Target, a WYL domain-containing protein from Sphingomonadales: MQQSPPDRRQTVETLSRAIAEWRMVNTTYNGEEMTLAPHQLFLRHDAMFVGAFNPGKNWRGPDDYRLSFFNLAGLGEVQIQTRGFRPLADYDGALPRPEDRSLFTLEPA

Starting binder, a nanobody: EVQLVESGGGLVQAGGSLRLSCVASGITSSLGSMAWYRQPPGNERDWVATILEDLELYADSVKGRFTVSRDNAKNTLYLQMNSLEPEDTATYYCWDPSRLIWGQGTLVTVSS

Folding the sequences together gives this model.
Amino acid sequence: MQQSPPDRRQTVETLSRAIAEWRMVNTTYNGEEMTLAPHQLFLRHDAMFVGAFNPGKNWRGPDDYRLSFFNLAGLGEVQIQTRGFRPLADYDGALPRPEDRSLFTLEPA
Amino acid sequence: EVQLVESGGGLVQAGGSLRLSCVASGITSSLGSMAWYRQPPGNERDWVATILEDLELYADSVKGRFTVSRDNAKNTLYLQMNSLEPEDTATYYCWDPSRLIWGQGTLVTVSS
């Protein structure tokens, strides 16, 4: 009949592990499949977000790479992958807004 | 302002145990998310464990042997290390990702 939504605790655990180990994740966001390189978790008021690089976007080149930000409420099941990633070369740990509160991040370069 | 100071490192025989502490000094409201990393001699810094709210996460190499915990009243992060192996030899650092600060490290040497 009804399925339980993805466990927020499980999602946070999986993303935090992927961030700590520099591993890609597969997931859906609002129903669309994607593979992401998660860099940071943060709170914006009561909502939790992951900042991640999406190599599947149509980037013009490495100089244009930037993080996208995904509300965890919109994520489907997150599956950590064996494929790794390197942090974006210019990653500095900055958050998108002054009110955002960092929860976890990979070490800035 | 805020500083992280690790302690508890030393020389220990394989199979032994150590407990590391990381004290946050200065004015702080809470520790939030905190992590332990280690840097083996001649190698890059590797993630060891993270405590995030009420979650405890561990690298595969230490799972079942190490336990991260904290005492918010003392602004102290702990790493209990059991069943130590020579491969655990490293300088251990605590990391505060919300403030982007590292401690200065404490050396753990595990002899066979």

The site spans a helical face of the target, from Arg9 to Glu21, and a neighboring strand and loop, from Arg101 to Pro108. Both chains are numbered sequentially, without an antibody scheme. Mutated residues are the binder's, and the residues they touch are the target's. Every structure and outcome here is computed, and none is measured. Each step is compared with the parent sequence, the best design so far.

The starting nanobody has no reliable pose, so the contacts of its CDR2 residue Leu57 are unknown. What does Leu57→Ile do?

Prediction: It is predicted to stabilize the complex greatly, and the variant becomes the parent sequence. Ile57 lies against Glu13 and Arg17. Branching closer to the backbone, isoleucine may fit better against the hydrocarbon stems of these charged helix residues.

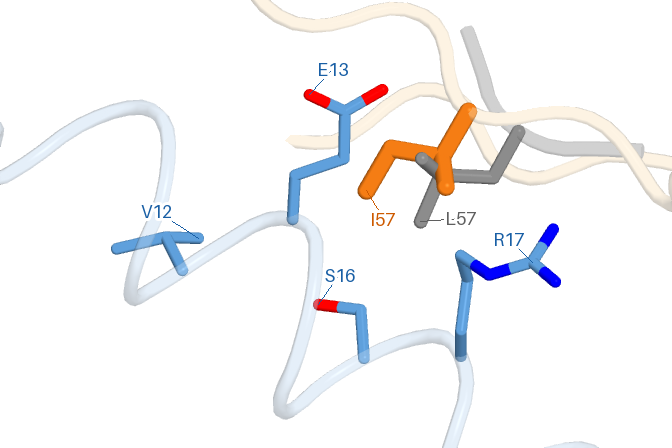
Leu57→Ile by target Glu13 and Arg17, with the old side chain gray, the new one orange and target residues blue. The close-ups each come from a single predicted structure, whose polar contacts are dashed; only those that persist from model to model count as bonds in the text.

Glu53 rests on Leu103, Leu55 on Arg9 and Val12, and CDR3's Trp95 on Glu107. What follows from Glu53→Met/Leu55→Asn/Trp95→Phe?

Prediction: The trio is predicted to destabilize the complex severely, leaving no reliable pose. A polar residue beside Val12 or a smaller ring beside Glu107 could be responsible, but the effects cannot be separated.

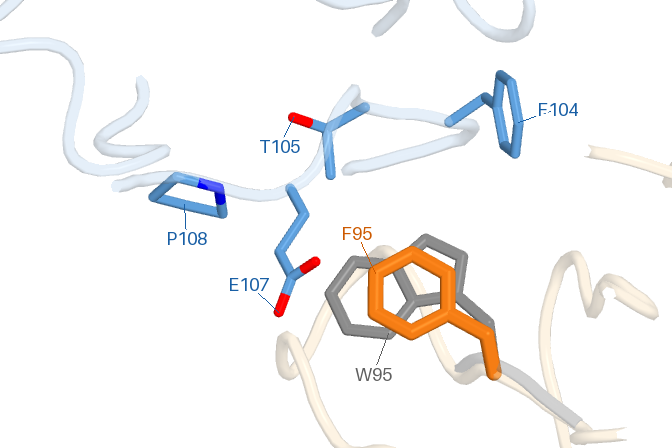
Trp95→Phe near target Phe104, Thr105 and Glu107.

With Leu55 against Arg9 and Val12, how does Leu55→Tyr fare?

Prediction: Tyrosine is predicted to stabilize the complex and is carried forward. It keeps both partners, perhaps covering them more broadly with its ring. Binder Ile57 gains Ser16, while binder Leu52 loosens from Leu103.

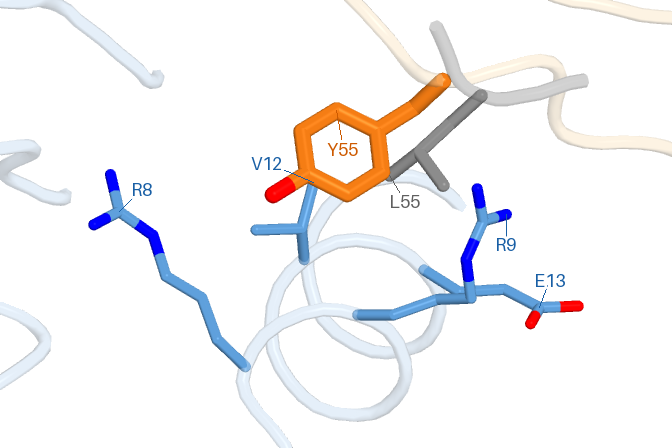
Leu55→Tyr near target Arg9 and Val12.

CDR1's Ser33 touches Leu103 and hydrogen-bonds to its backbone, Trp95 meets Glu107, and Pro97 lies on Phe104. What about Ser33→Asp/Trp95→Phe/Pro97→Ile?

Prediction: These are predicted to destabilize the complex sharply, and no dependable pose remains. All three alter contacts along the target's strand and loop. Phe95 recurs from an earlier loss but is never tested alone.

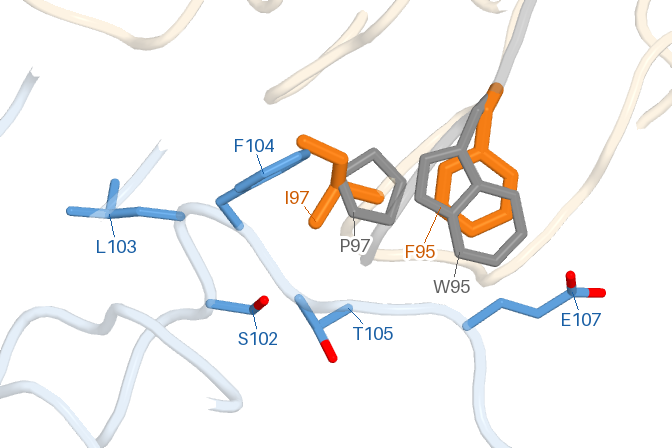
Pro97→Ile/Trp95→Phe near target Phe104 and Glu107.

Tyr55 covers Arg9 and Val12. What is the effect of Tyr55→Ile?

Prediction: Isoleucine is predicted to destabilize the complex. It keeps both partners and adds Glu13. In the binder, Asp54 gains a salt bridge to Arg9, and Leu52 replaces Glu53 against Leu103. These contacts do not explain the decline.

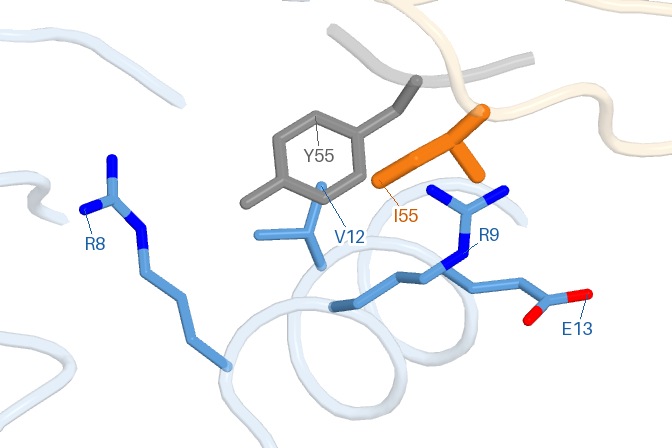
Tyr55→Ile near target Arg9, Val12 and Glu13.

Tyr55 sits on Arg9 and Val12, Ile57 on Glu13, Ser16 and Arg17, and CDR3's Leu100 on Pro108. How does Tyr55→Leu/Ile57→Leu/Leu100→Lys compare?

Prediction: It is predicted to destabilize the complex heavily, with no settled pose. This is the starting sequence plus Lys100, so losing Ile57 may be explanation enough.

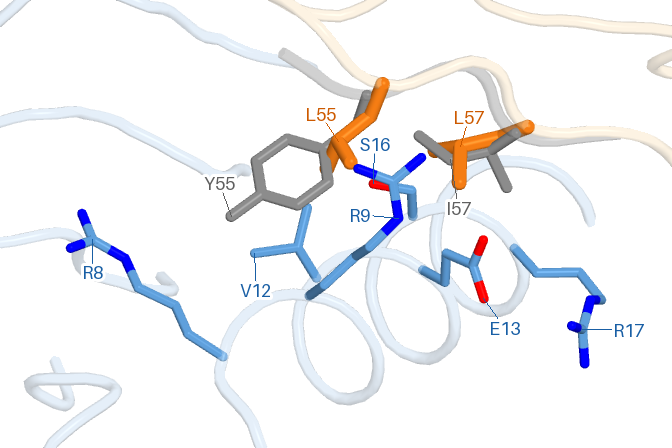
Ile57→Leu/Tyr55→Leu along target Arg9, Val12, Glu13 and Arg17.

From those same contacts, what does Tyr55→Asp/Ile57→Leu/Leu100→Pro bring?

Prediction: The pose again becomes uncertain, and the set is predicted to destabilize the complex greatly. Ile57 is gone once more, and aspartate probably suits nonpolar Val12 poorly, though no mutation is isolated.

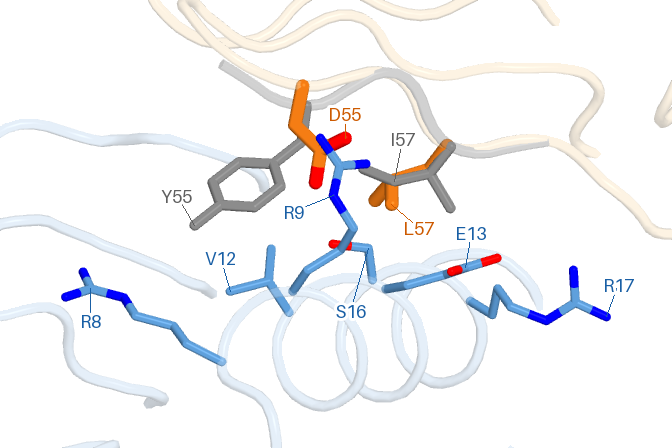
Tyr55→Asp/Ile57→Leu along target Arg9, Val12, Glu13 and Arg17.

Leu100 leans on Pro108. What happens with Leu100→Phe?

Prediction: The swap is predicted to destabilize the complex, although Phe100 keeps Pro108 and also reaches Gly93 and Thr105. The ring may fit awkwardly, since touching more residues need not mean packing better.

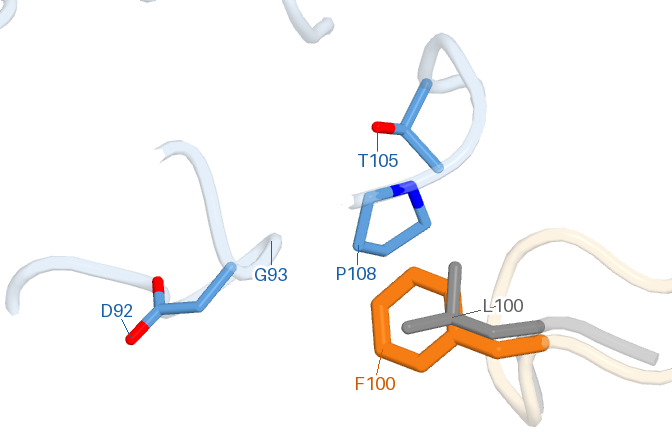
Leu100→Phe near target Gly93, Thr105 and Pro108.

Leu52, in CDR2, only grazes Val12, Ser16, Leu103 and Phe104. What does Leu52→Thr change?

Prediction: This single mutation is predicted to destabilize the complex severely, and no reliable pose survives. Threonine is shorter and carries a hydroxyl, so it probably leaves this largely hydrophobic patch poorly filled.

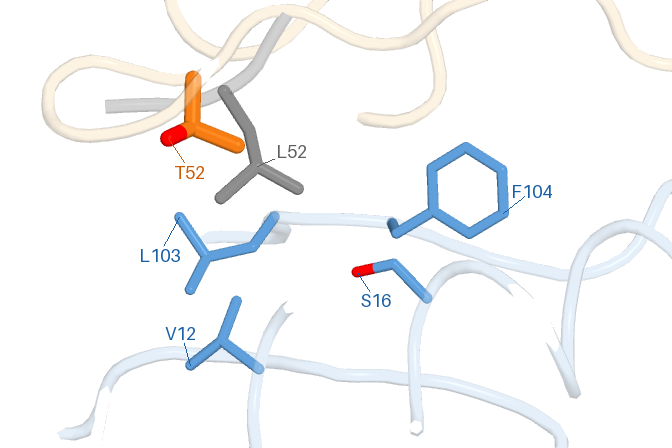
Leu52→Thr among target Val12, Ser16, Leu103 and Phe104.

Ser33 bonds to the Leu103 backbone, Glu53 touches Leu103 and forms a salt bridge with Arg101, and Asp54 brushes Arg9. What comes of Ser33→Trp/Glu53→Gln/Asp54→Glu?

Prediction: Together they are predicted to destabilize the complex markedly, with no trustworthy pose. Tryptophan may crowd the strand, and neutral glutamine cannot form the salt bridge, but their shares are unknown.

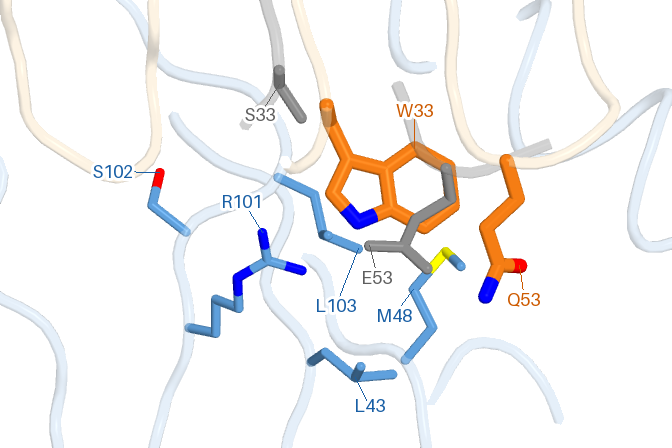
Ser33→Trp/Glu53→Gln near target Arg101 and Leu103.

Leu52 still sits loosely among Val12, Ser16, Leu103 and Phe104. How does Leu52→Ile fare?

Prediction: Ile52 is predicted to stabilize the complex and joins the parent sequence. It settles onto Leu103 and Phe104. Threonine has the same early branch, so the gain probably needs both this shape and a full hydrophobic side chain.

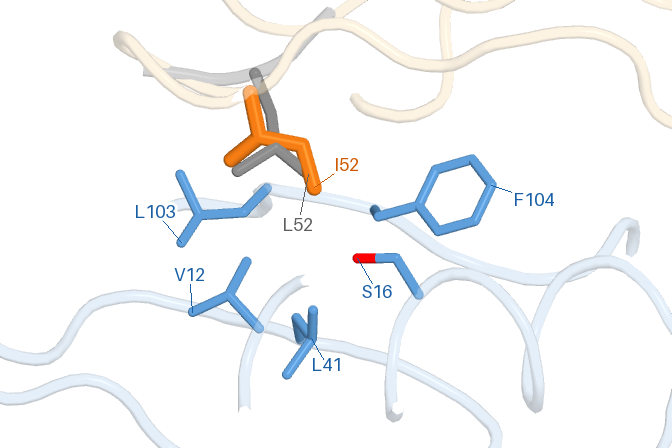
Leu52→Ile near target Leu103 and Phe104.

Ser98, in CDR3, just skims Ser102. What does Ser98→Glu do?

Prediction: Predicted stability is essentially unchanged, so the parent sequence stays. Glu98 also only skims Ser102, and its charge finds no steady partner.

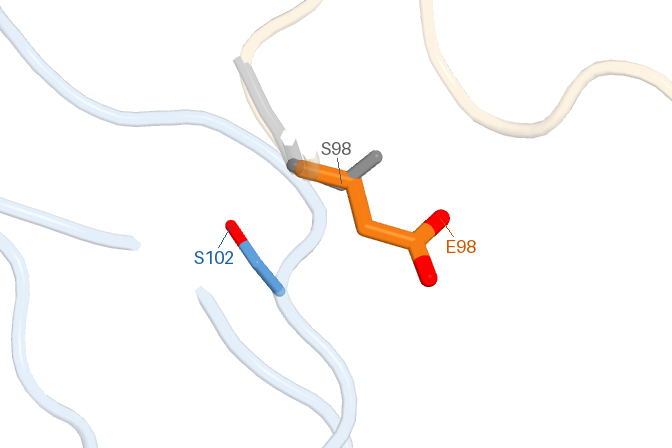
Ser98→Glu beside target Ser102.

Pro97 lies against Phe104. What is the result of Pro97→Phe?

Prediction: Phenylalanine is predicted to destabilize the complex greatly, leaving the pose unresolved. Proline's compact ring may both fit against Phe104 and hold CDR3 in shape, which a bulkier, freer residue would not.

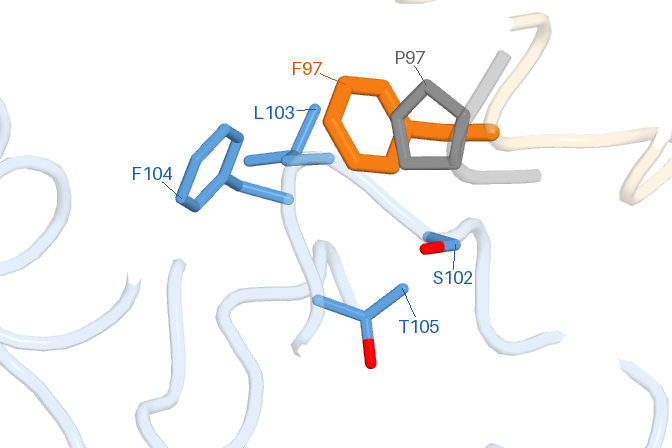
Pro97→Phe beside target Phe104.

Given Ser98's faint contact with Ser102, what about Ser98→Leu?

Prediction: It is predicted to destabilize the complex, even though Leu98 presses more closely on Ser102. Serine and glutamate both fare better, suggesting that this spot prefers a polar side chain.

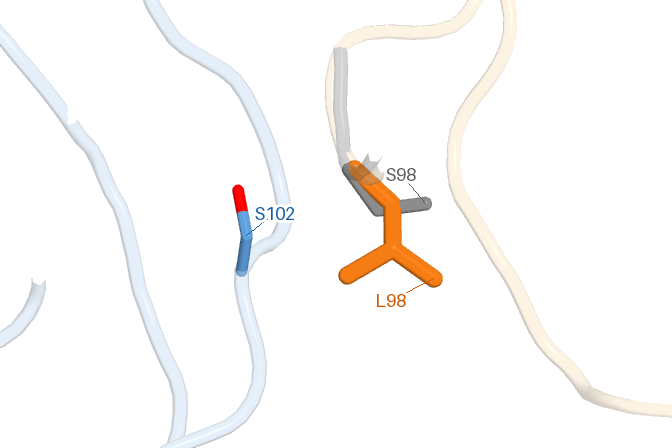
Ser98→Leu beside target Ser102.

CDR2's Thr50 and CDR3's Pro97 both touch Phe104, while Glu53 meets Leu103 and pairs with Arg101. What follows from Thr50→Met/Glu53→Gln/Pro97→Gln?

Prediction: The combination is predicted to destabilize the complex strongly, though a pose persists. Met50 and Gln97 keep Phe104, adding Ser16 and a hydrogen bond to the Thr105 backbone, respectively. Gln53 shifts to Leu43. Binder Lys63 pairs with Glu13, and binder Ile57 loses Ser16. Giving up the proline or the Arg101 salt bridge may outweigh the additions.

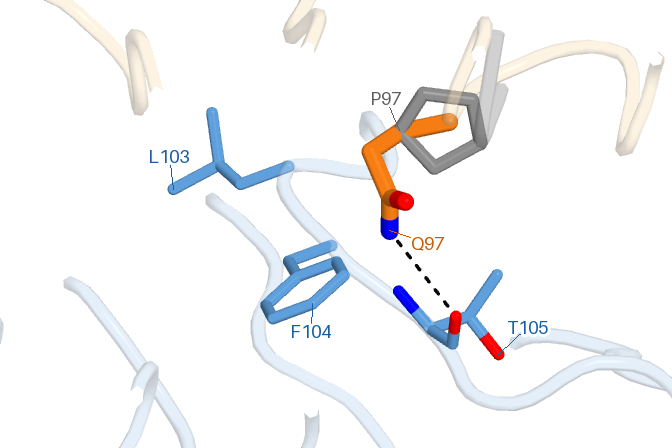
Pro97→Gln near target Phe104 and Thr105.

Gly32, in CDR1, has no lasting contact with the target. What does Gly32→Leu do?

Prediction: It is predicted to leave stability about level and is not kept. Leu32 reaches Arg101 and Leu103, but binder Glu53 loses its salt bridge to Arg101, so the two effects may cancel.

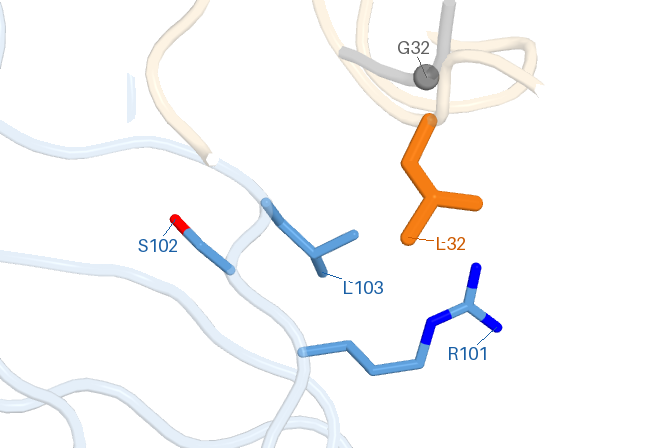
Gly32→Leu near target Arg101 and Leu103.

Tyr55 now touches Arg8, Arg9 and Val12. How does Tyr55→Leu compare?

Prediction: Leucine is predicted to stabilize the complex and enters the parent sequence. It contacts Arg9, Val12 and Glu13. Binder Asp54 gains a salt bridge to Arg9, while binder Glu53 loses Leu103 and Ile57 loses Ser16. The earlier preference for tyrosine is reversed, and the only sequence difference is Ile52, suggesting that these CDR2 positions are coupled.

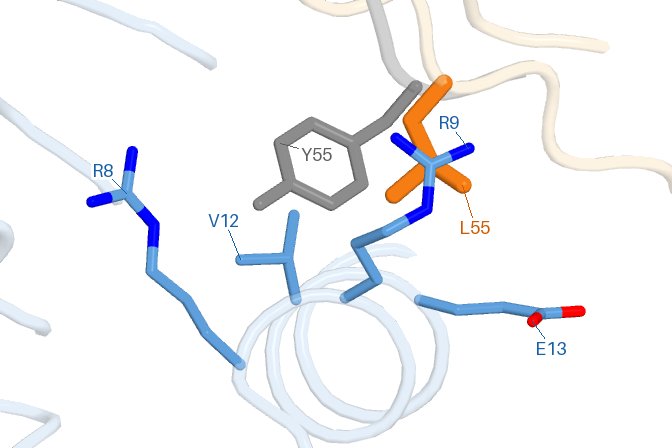
Tyr55→Leu near target Arg9, Val12 and Glu13.

Gly32 lacks a steady partner, Leu55 touches Arg9, Val12 and Glu13, and Ser98 skims Ser102. What comes of Gly32→Leu/Leu55→Ile/Ser98→Glu?

Prediction: This set is predicted to stabilize the complex and is kept. Leu32 covers Arg101 and Leu103, Ile55 holds Arg9 and Val12, and Glu98 lies on Ser102 and forms a salt bridge with Arg101. Binder Ser30 gains hydrogen bonds to Arg101 and Ile57 regains Ser16, while binder Tyr58 loses a backbone hydrogen bond to Arg17. None of these residues helped singly in earlier parents, so they may cooperate around Arg101, but none can take the credit alone.

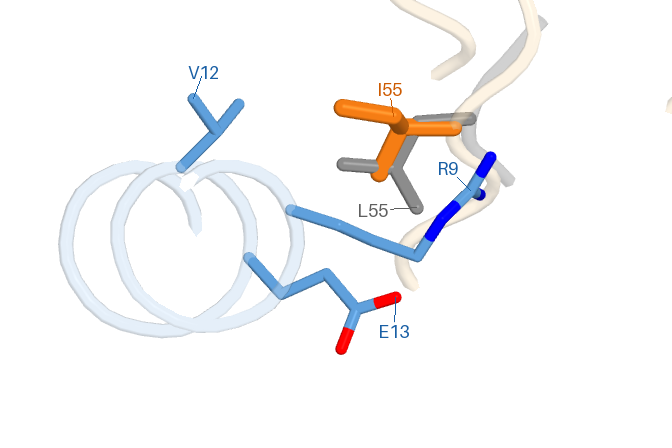
Leu55→Ile near target Arg9 and Val12.

That variant is the best overall, with a confidently modelled interface and far greater predicted stability than the start. It carries Gly32→Leu/Leu52→Ile/Leu55→Ile/Leu57→Ile/Ser98→Glu: EVQLVESGGGLVQAGGSLRLSCVASGITSSLLSMAWYRQPPGNERDWVATIIEDIEIYADSVKGRFTVSRDNAKNTLYLQMNSLEPEDTATYYCWDPERLIWGQGTLVTVSS

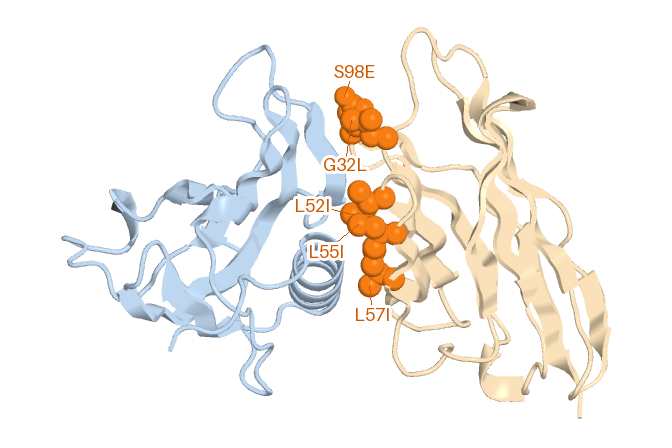
The final complex, with the target pale blue, the binder pale orange and the mutated side chains as orange spheres.

Against the target's helix, the predictions favor hydrophobic side chains from the binder. Ile57 on Glu13, Ser16 and Arg17 matters most clearly, with framework Trp47 alongside on Arg17, Ala20 and Glu21. Position 55 favors a hydrophobic residue over Arg9 and Val12, the best choice depending on its neighbors, and binder Asp54 pairs with Arg9.

Along the target's strand and loop, they favor Ile52 on Leu103, Pro97 on Phe104 and Leu100 on Pro108. The best design also keeps Ser33 bonded to the Leu103 backbone and Trp95 across Phe104, Thr105 and Glu107, though neither is tested alone. It surrounds target Arg101 with Ser30, Leu32 and Glu98, although binder Arg99 places a like charge nearby.

The predictions disfavor leucine at binder position 57, threonine at 52, phenylalanine at 97 or 100, and leucine at 98. Extra contacts alone are a poor guide, and side-chain shape and neighboring residues appear to matter more.